# Nanobody mutations at the surface of a SnoaL-like protein

The target is a SnoaL-like domain-containing protein from *Sorangium cellulosum*.

Target sequence: MDVKEPHQMNAIFADAFNAGDLDRIMALYEPGAVLAPAPGQRAAGAPAIREAIGALLALRGRMASKNNYCMQAGDIALLQGEWRLSFVGPDGEEVTETARSAEVVRRQPDGTWRYVLDHPAGDDTPR

Starting nanobody, numbered sequentially: QVQLQESGGGLVQAGGSLRLSCAASGNPFIWYFEGWYRQAPGKEREFVAAIFLFETVFYADSVKGRFTISRDNAKNTVYLQMNSLKPEDTAVYYCASTADDYWGQGTQVTVSS

In silico complex, binder last:
């Protein structure tokens, strides 16, 4: 699914996540993108991002995500998403995690958009 | 290519304390579904404690109130503080990352009565 509008990126990510479709998720990132999944952690480039997303999919959770704002300047947009992830913990109890993300996305030559920077806990200070 | 190394095990008298560390290479803690598990001789490996996304923590009932899991992302290290130890806590303790895809070698904890 090609993303034609930048404000749609985080919802389309969540749809691909809920489908367990790692290849579809990876298509949302530029090959040189950087994912910052937690303070002090970086996954730079497609192989590292694939490993990180695969680890998240292994929770077998369900994601809900909405975009709070989209600030576009030409081929670049800054997004804030608000997302939650629900999954079954080791004791069989349901766990729900929530976060407010920050993302930079870029328009590609074919008019679709991809993540350049993805900071899932975007209201936290990077280290 | 993730490597986990547990440390901090040893022999302690009942009522004592130990702190286990799990140091990681690579990025095994990306989303931090990080678990401590233990296995006593002749028993199945059992869950001890986990720290999830954004610092949500879970504990097995047998250790609640006595054990505390924490992490230091700058050091790629997860800790298990074990207080009020009992002989039934005797086991090899393992750390695991991301739905048990990566396991350490284990560290022995022995609690004498």
């Amino acid at each position: 699914m090609d993303v034609k509008e930048p404000h749609q990126m985080n919802a389309i990510f969540a749809d691909a996540f809920n489908a367990g479709d790692l290849d579809r998720i990876m298509a949302l990132y530029e090959p040189g993108a950087v994912l910052a999944p937690a303070p002090g952690q970086r996954a730079a480039g497609a192989p590292a991002i694939r490993e990180a997303i695969g680890a998240l999919l292994a929770l077998r959770g369900r994601m809900a995500s909405k975009n709070n704002y989209c600030m576009q300047a030409g081929d670049i947009a800054l997004l804030q998403g608000e997302w939650r992830l629900s999954f079954v913990g080791p004791d069989g109890e349901e766990v729900t995690e929530t976060a407010r993300s920050a993302e930079v996305v870029r328009r590609q030559p074919d008019g679709t958009w991809r993540y350049v920077l993805d900071h899932p806990a975007g209201d936290d200070t990077p280290r | 290519q993730v490597q986990l190394q547990e440390s901090g095990g040893g022999l302690v008298q009942a009522g004592g304390s130990l702190r286990l560390s799990c140091a990681a290479s690579g990025n095994p803690f990306i989303w931090y579904f990080e678990g401590w598990y233990r296995q006593a001789p002749g028993k199945e490996r059992e869950f001890v404690a986990a720290i999830f996304l954004f610092e949500t923590v879970f504990y097995a009932d047998s250790v609640k109130g006595r054990f505390t899991i924490s992490r230091d992302n700058a050091k790629n290290t997860v800790y298990l503080q074990m207080n009020s130890l009992k002989p039934e806590d005797t086991a090899v303790y393992y750390c695991a990352s991301t739905a048990d895809d990566y396991w350490g070698q284990g560290t022995q904890v022995t609690v004498s009565s």

All structures and binding outcomes described here come from computation, and none from experiment.

## The surface around target P90 and E97

The first step applies F33W+T56V+T98R to the starting design, our initial reference. Binder F33 rests on target P90, T56 hydrogen-bonds to target E97, and binder T98 has no lasting contact. The variant is predicted to bind worse and cannot be placed reliably on the target. Added bulk, a lost hydroxyl or the new charge could each be responsible.

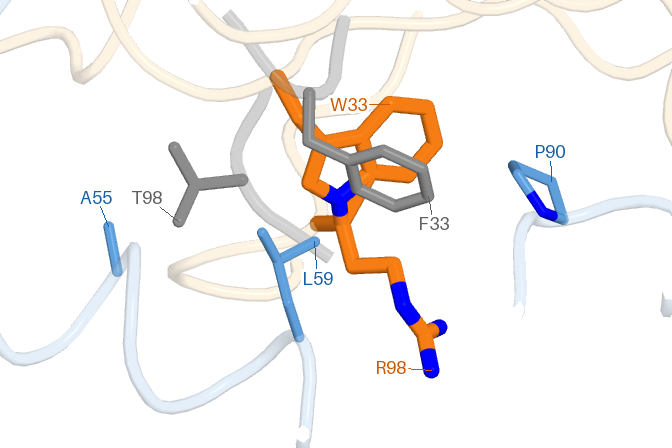
F33W and T98R near target A55, L59 and P90, with old side chains gray, new ones orange and target residues blue. Here and below, any dashes link polar atoms that lie close in one sampled model; a bond that most other predictions lack is treated as absent in the text.

In F33P+F52G, F33 changes along with F52, which lies against target F87 and V95. Predicted affinity is lower, again without a dependable pose. Removing both rings probably strips away hydrophobic contact, and proline and glycine may also disturb the backbone.

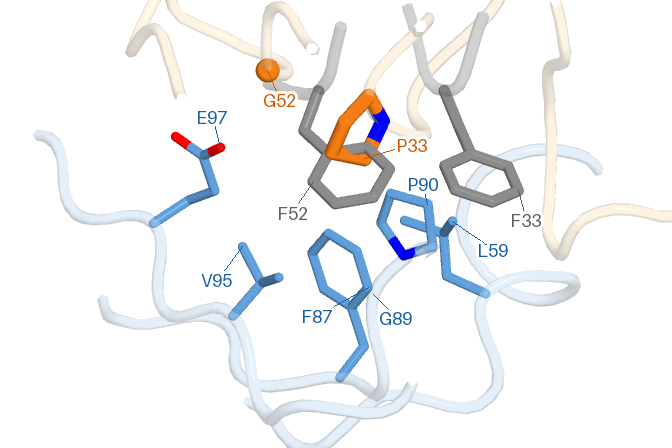
F52G and F33P beside target L59, F87, P90 and V95.

T56D alone replaces the hydroxyl that bonds to target E97. Computed binding hardly moves. The aspartate brings its negative charge close to E97, and binder F54 loses contact with that glutamate, so the tolerance is not explained by the contacts.

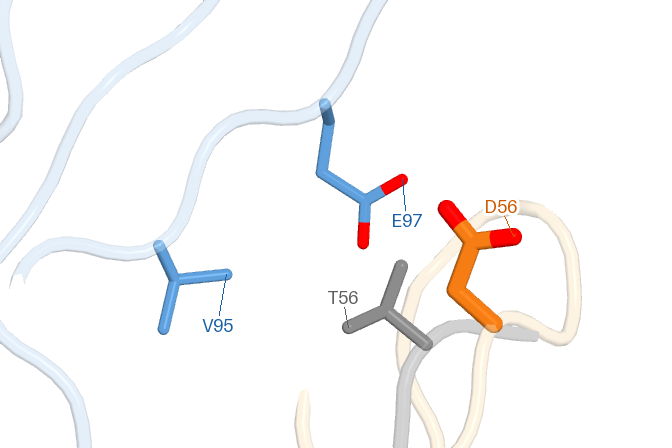
T56D with target V95 and E97.

Y102F removes a hydroxyl from a CDR3 residue that does not consistently reach the target. Predicted affinity is essentially unchanged, and the phenylalanine likewise stays out of the interface.

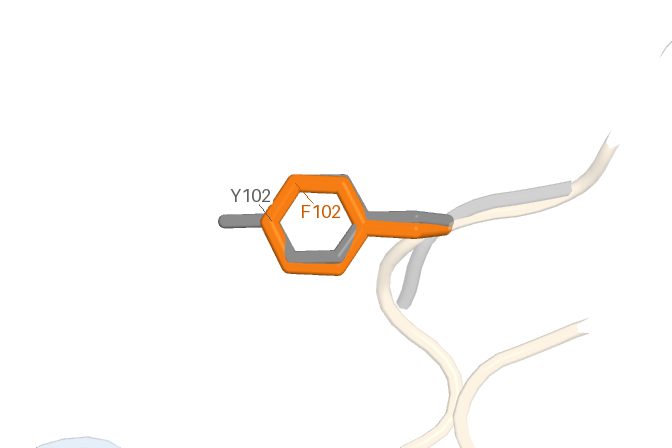
Y102F, with the old binder laid onto the new pose and no target residue close enough to draw.

## The target strands and neighbouring binder positions

The next step is I30L+F54H+F58V. Binder I30 has no regular partner, F54 sits against target W83, E97, A99 and A121, and F58 touches target V95. The combination is expected neither to help nor to hurt. L30 remains unengaged, V58 meets target D91, and H54 keeps target A99 while bonding to E97 through its backbone. That bond may offset the lost packing.

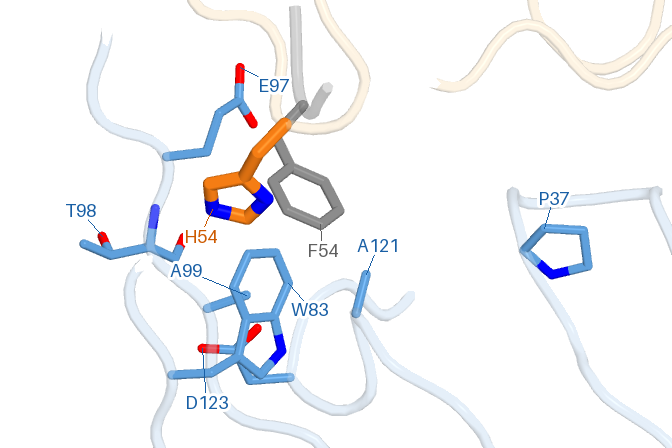
F54H among target W83, E97, A99 and A121.

I30T makes the same uncommitted CDR1 position polar. The variant is predicted to bind about as well as the reference, consistent with threonine also finding no stable partner.

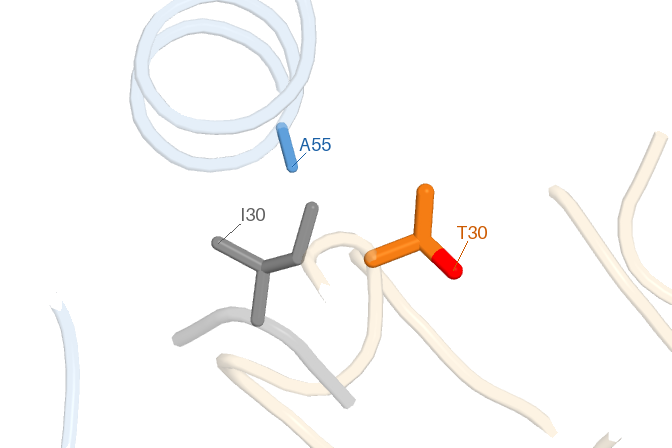
I30T near target A55, with the old binder laid onto the new pose.

L53F enlarges a CDR2 side chain that leans on target E97. Computed binding stays level. The ring additionally reaches target L56 and W83, and binder F29 meets target A48, yet these additions bring no evident benefit.

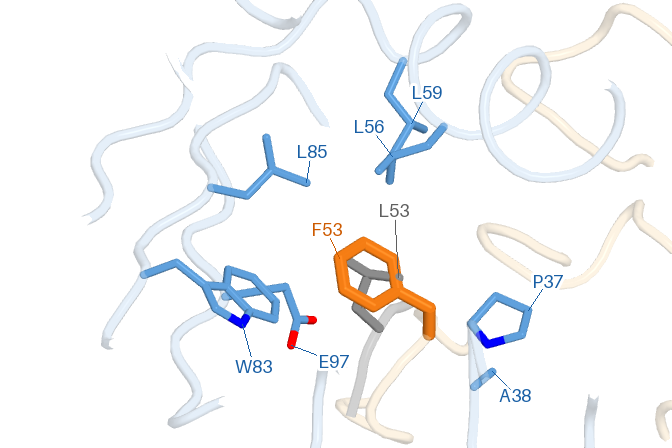
L53F with target L56, W83 and E97.

Y59R puts a positive charge where the binder makes no persistent contact. Predicted affinity remains similar, presumably because the arginine does not engage the target either.

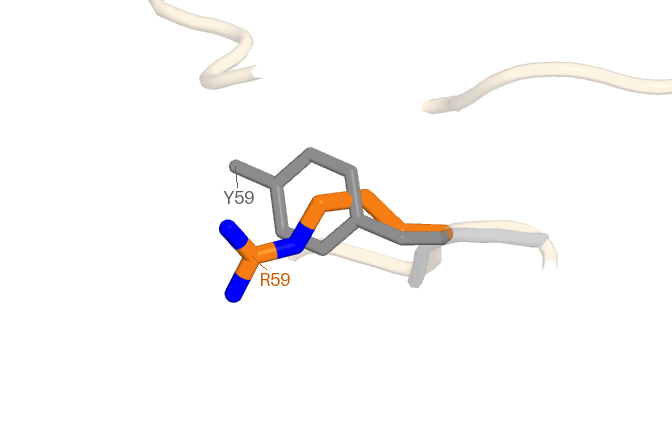
Y59R, with the old binder laid onto the new pose and no target residue within drawing distance.

I30L+F52P changes the unengaged I30 and the ring covering target F87 and V95. Computed binding goes down, and no trustworthy pose emerges. Since I30L appeared earlier in a neutral combination, F52P is the likelier cause: proline removes both the aromatic surface and a backbone NH.

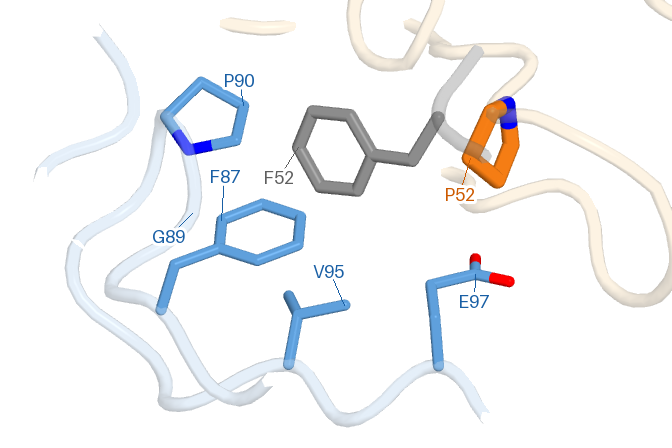
F52P beside target F87, P90 and V95.

F29Y+F54M pairs a CDR1 residue lacking stable contacts with the ring lying on target W83, E97, A99 and A121. This design is predicted to bind better and becomes the reference. Y29 settles against target P37, E51 and A52, while M54 retains the old ring's partners. The backbones of binder L53 and M54 now hydrogen-bond to E97, and T56 presses against it. Flexible methionine may let CDR2 sit closer to the target strand, although either mutation could account for the gain.

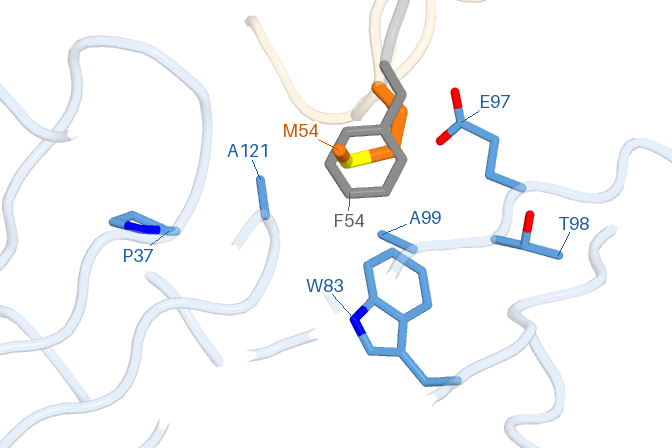
F54M among target W83, E97, A99 and A121.

F58T then shrinks the side chain resting on target V95. Predicted affinity is higher, so the mutation is carried forward. T58 only grazes target D91 and V95, binder A50 gains contact with target P90, and binder N73 loses its packing against target Q41. The smaller residue may let the P90 loop settle against the nanobody, an indirect effect that the contacts only suggest.

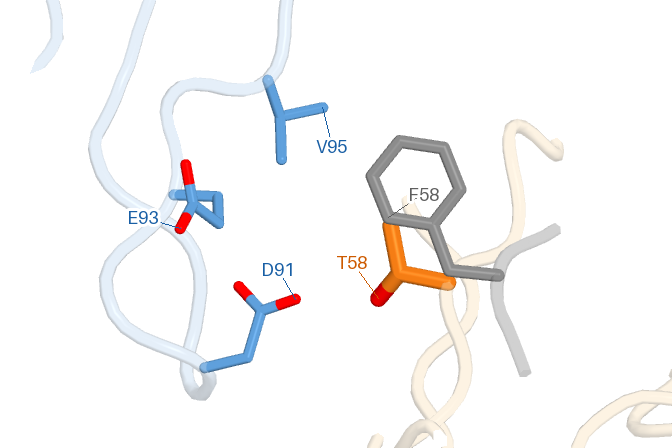
F58T near target D91, E93 and V95.

F33A+L53K+M54F alters a broader area. In the current reference, F33 touches target L59 and P90, L53 touches target A38, and M54 lies on target W83, E97 and A121; both L53 and M54 bond to E97 through their backbones. The set is expected to hurt binding. The nanobody shifts, A33 loses its partners, and K53 keeps A38 but not the bond to E97. F54 spreads onto target P37, P39 and P120, and binder Y32 moves from target A55 to L59, F87 and E97. These new contacts apparently fail to compensate for the losses.

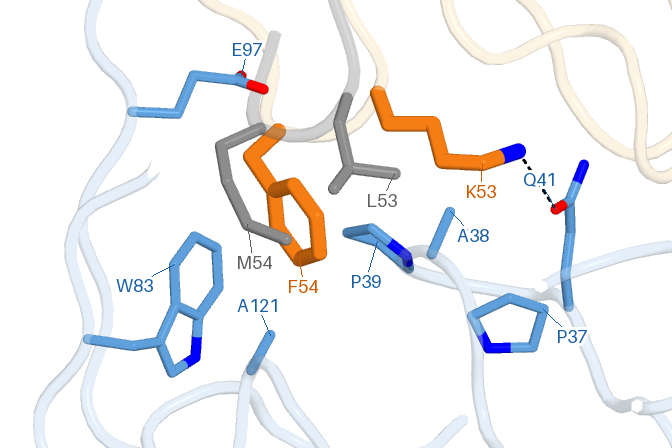
M54F and L53K with target A38, P39, W83, E97 and A121.

## The target helix and the flanking loops

In Y29F+M54A+T56V, the outgoing Y29 contacts target P37, R42, A43, A48, E51 and A52 and hydrogen-bonds to the R42 backbone. M54 occupies the W83 patch, and T56 bonds to target E97 through both side chain and backbone. Predicted affinity is far lower, with no credible pose. Losing two hydroxyls and most of the methionine side chain plausibly weakens CDR1 and CDR2 at once, but the individual costs cannot be separated.

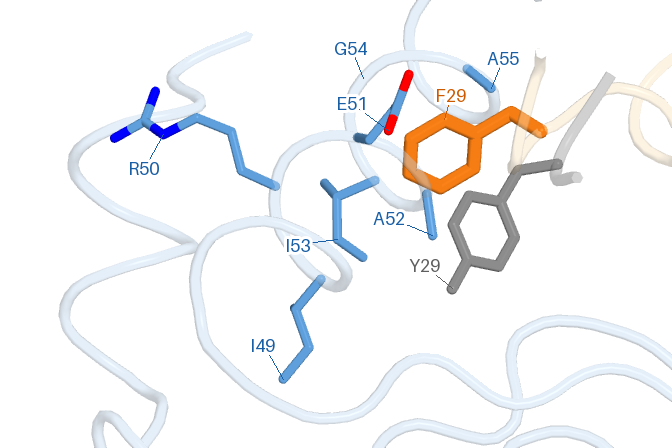
Y29F near target E51, A52 and A55, with the variant laid onto the earlier design's pose.

P28H+F33Y+T56S changes P28, whose backbone bonds to target Q41, together with F33 on target L59 and P90 and T56 at target E97. Computed binding is much the same. S56 preserves the bonds to E97 and Y33 keeps P90, suggesting that a hydroxyl and a six-membered ring suit these respective sites. H28 meets target A48, and binder W31 takes over the bond to Q41. Binder I30 and N73 gain target P37 and P39, while Y29 releases target A43, E51 and A52.

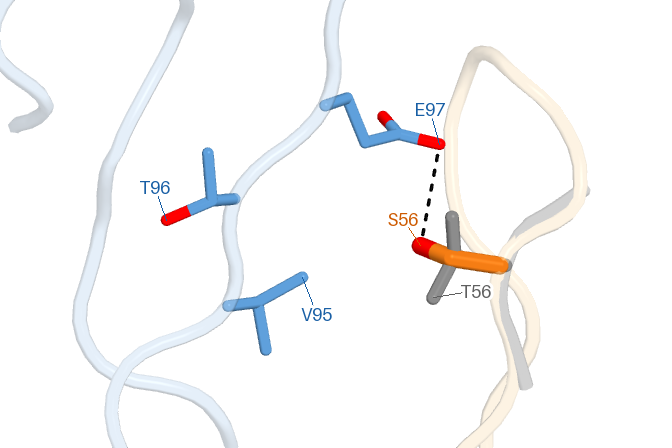
T56S beside target V95, T96 and E97.

A99Y enlarges a CDR3 residue that only brushes target A58. It leaves predicted affinity about where it was. The tyrosine rests on A58, but binder F33 loses target L59, so one contact may simply be traded for another.

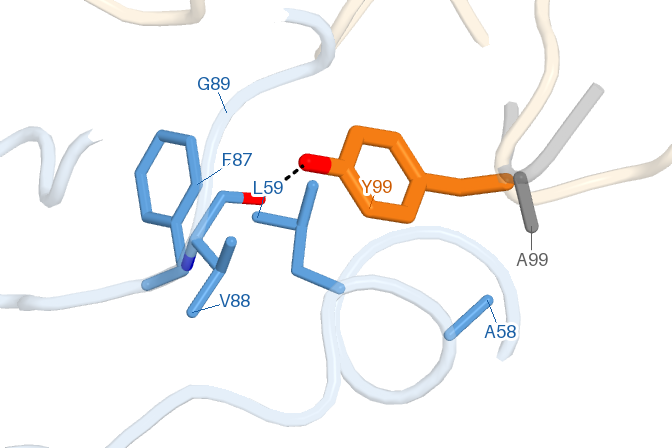
A99Y near target A58, L59 and V88.

F52R+E55G+T58V returns to CDR2, where F52 covers target F87, P90 and V95, the E55 backbone bonds to target E97, and T58 lightly touches target D91 and V95. The variant is predicted to bind worse. In a displaced pose, R52 lies against E97, and G55 and V58 have no stable partners. Binder F33 exchanges target L59 for F87, and framework F47 leaves target P90 and D91, although Y37 reaches D91. Arginine is probably a poor substitute on this hydrophobic patch, and glycine may loosen the loop.

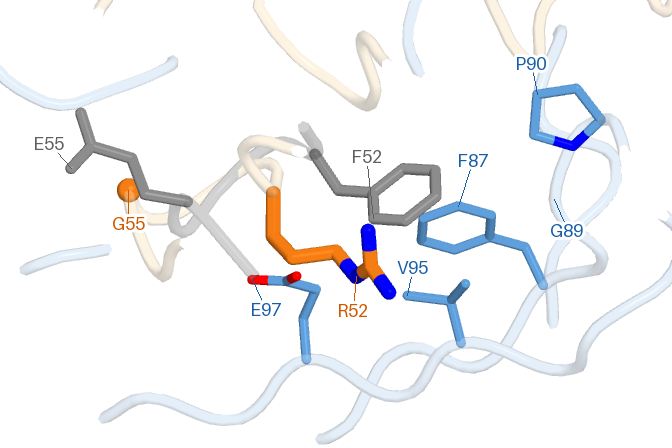
F52R and E55G with target F87, P90, V95 and E97.

Y32V+T98N+A99Y addresses the helix. Binder Y32 contacts target P37, A52, A55 and L56 and bonds to the A52 backbone, while binder T98 skims target A55 and A58 and binder A99 skims A58. Computed binding goes up, and the variant becomes the reference. V32 fits against target A55, L56 and L59, N98 just reaches A55, and Y99 lies on L59 while hydrogen-bonding to the backbone of target V88. Binder I30 gains target E51 and W31 engages target Q41, as Y29 withdraws from target A43, E51 and A52. Because A99Y alone was neutral, the gain seems to require at least one accompanying mutation; the smaller valine may let the tyrosine adopt its new position.

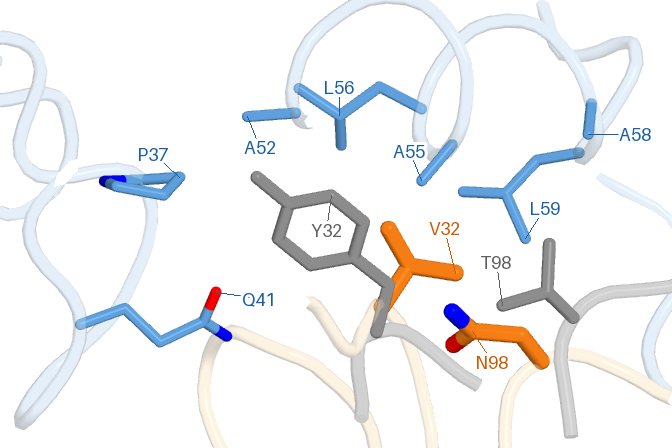
Y32V and T98N beside target A55, L56, A58 and L59.

## The interface as a whole

The best design carries F29Y+Y32V+F54M+F58T+T98N+A99Y. It is predicted to bind far better than the start, though its modelled interface has only moderate confidence.

Final sequence: QVQLQESGGGLVQAGGSLRLSCAASGNPYIWVFEGWYRQAPGKEREFVAAIFLMETVTYADSVKGRFTISRDNAKNTVYLQMNSLKPEDTAVYYCASNYDDYWGQGTQVTVSS

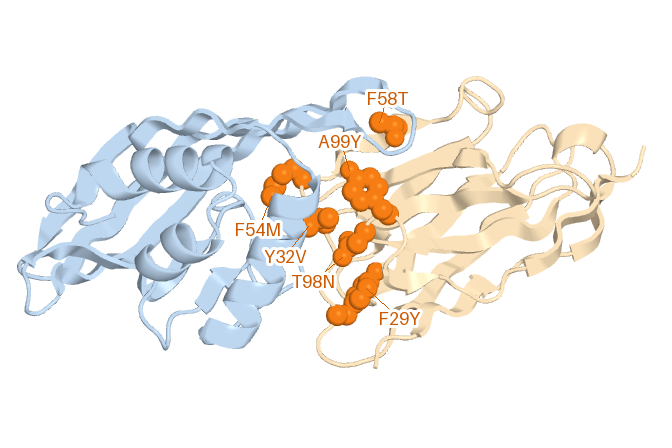
The final complex, with the target pale blue, the binder pale orange and side chains that differ from the start as orange spheres.

The predictions favor hydrophobic coverage of the target around a hydrogen-bonded E97. Binder F52 covers target F87, P90 and V95, supported at P90 by F33 and framework F47. Target E97 is met by the backbone of binder residues 53 to 56 and by a threonine or serine hydroxyl at 56. Methionine at 54 suits the patch formed by target W83, A99 and A121, and threonine is preferred to phenylalanine at 58.

On the helix, the favored combination is compact V32 against target A55, L56 and L59, with Y99 reaching L59 and the V88 backbone. Binder W31, L53 and N73 hold the target loop from A38 to Q41. Y29 arrives in a favorable pair but has no steady contact in the final model, so its role is uncertain.

The predictions argue against glycine, proline or arginine at binder position 52, tryptophan, proline or alanine at 33, alanine at 54 and valine at 56, although each appears only alongside other mutations. Single changes at 30, 59 and 102 offer little, and extra contact alone, as with L53F, does not ensure higher predicted affinity.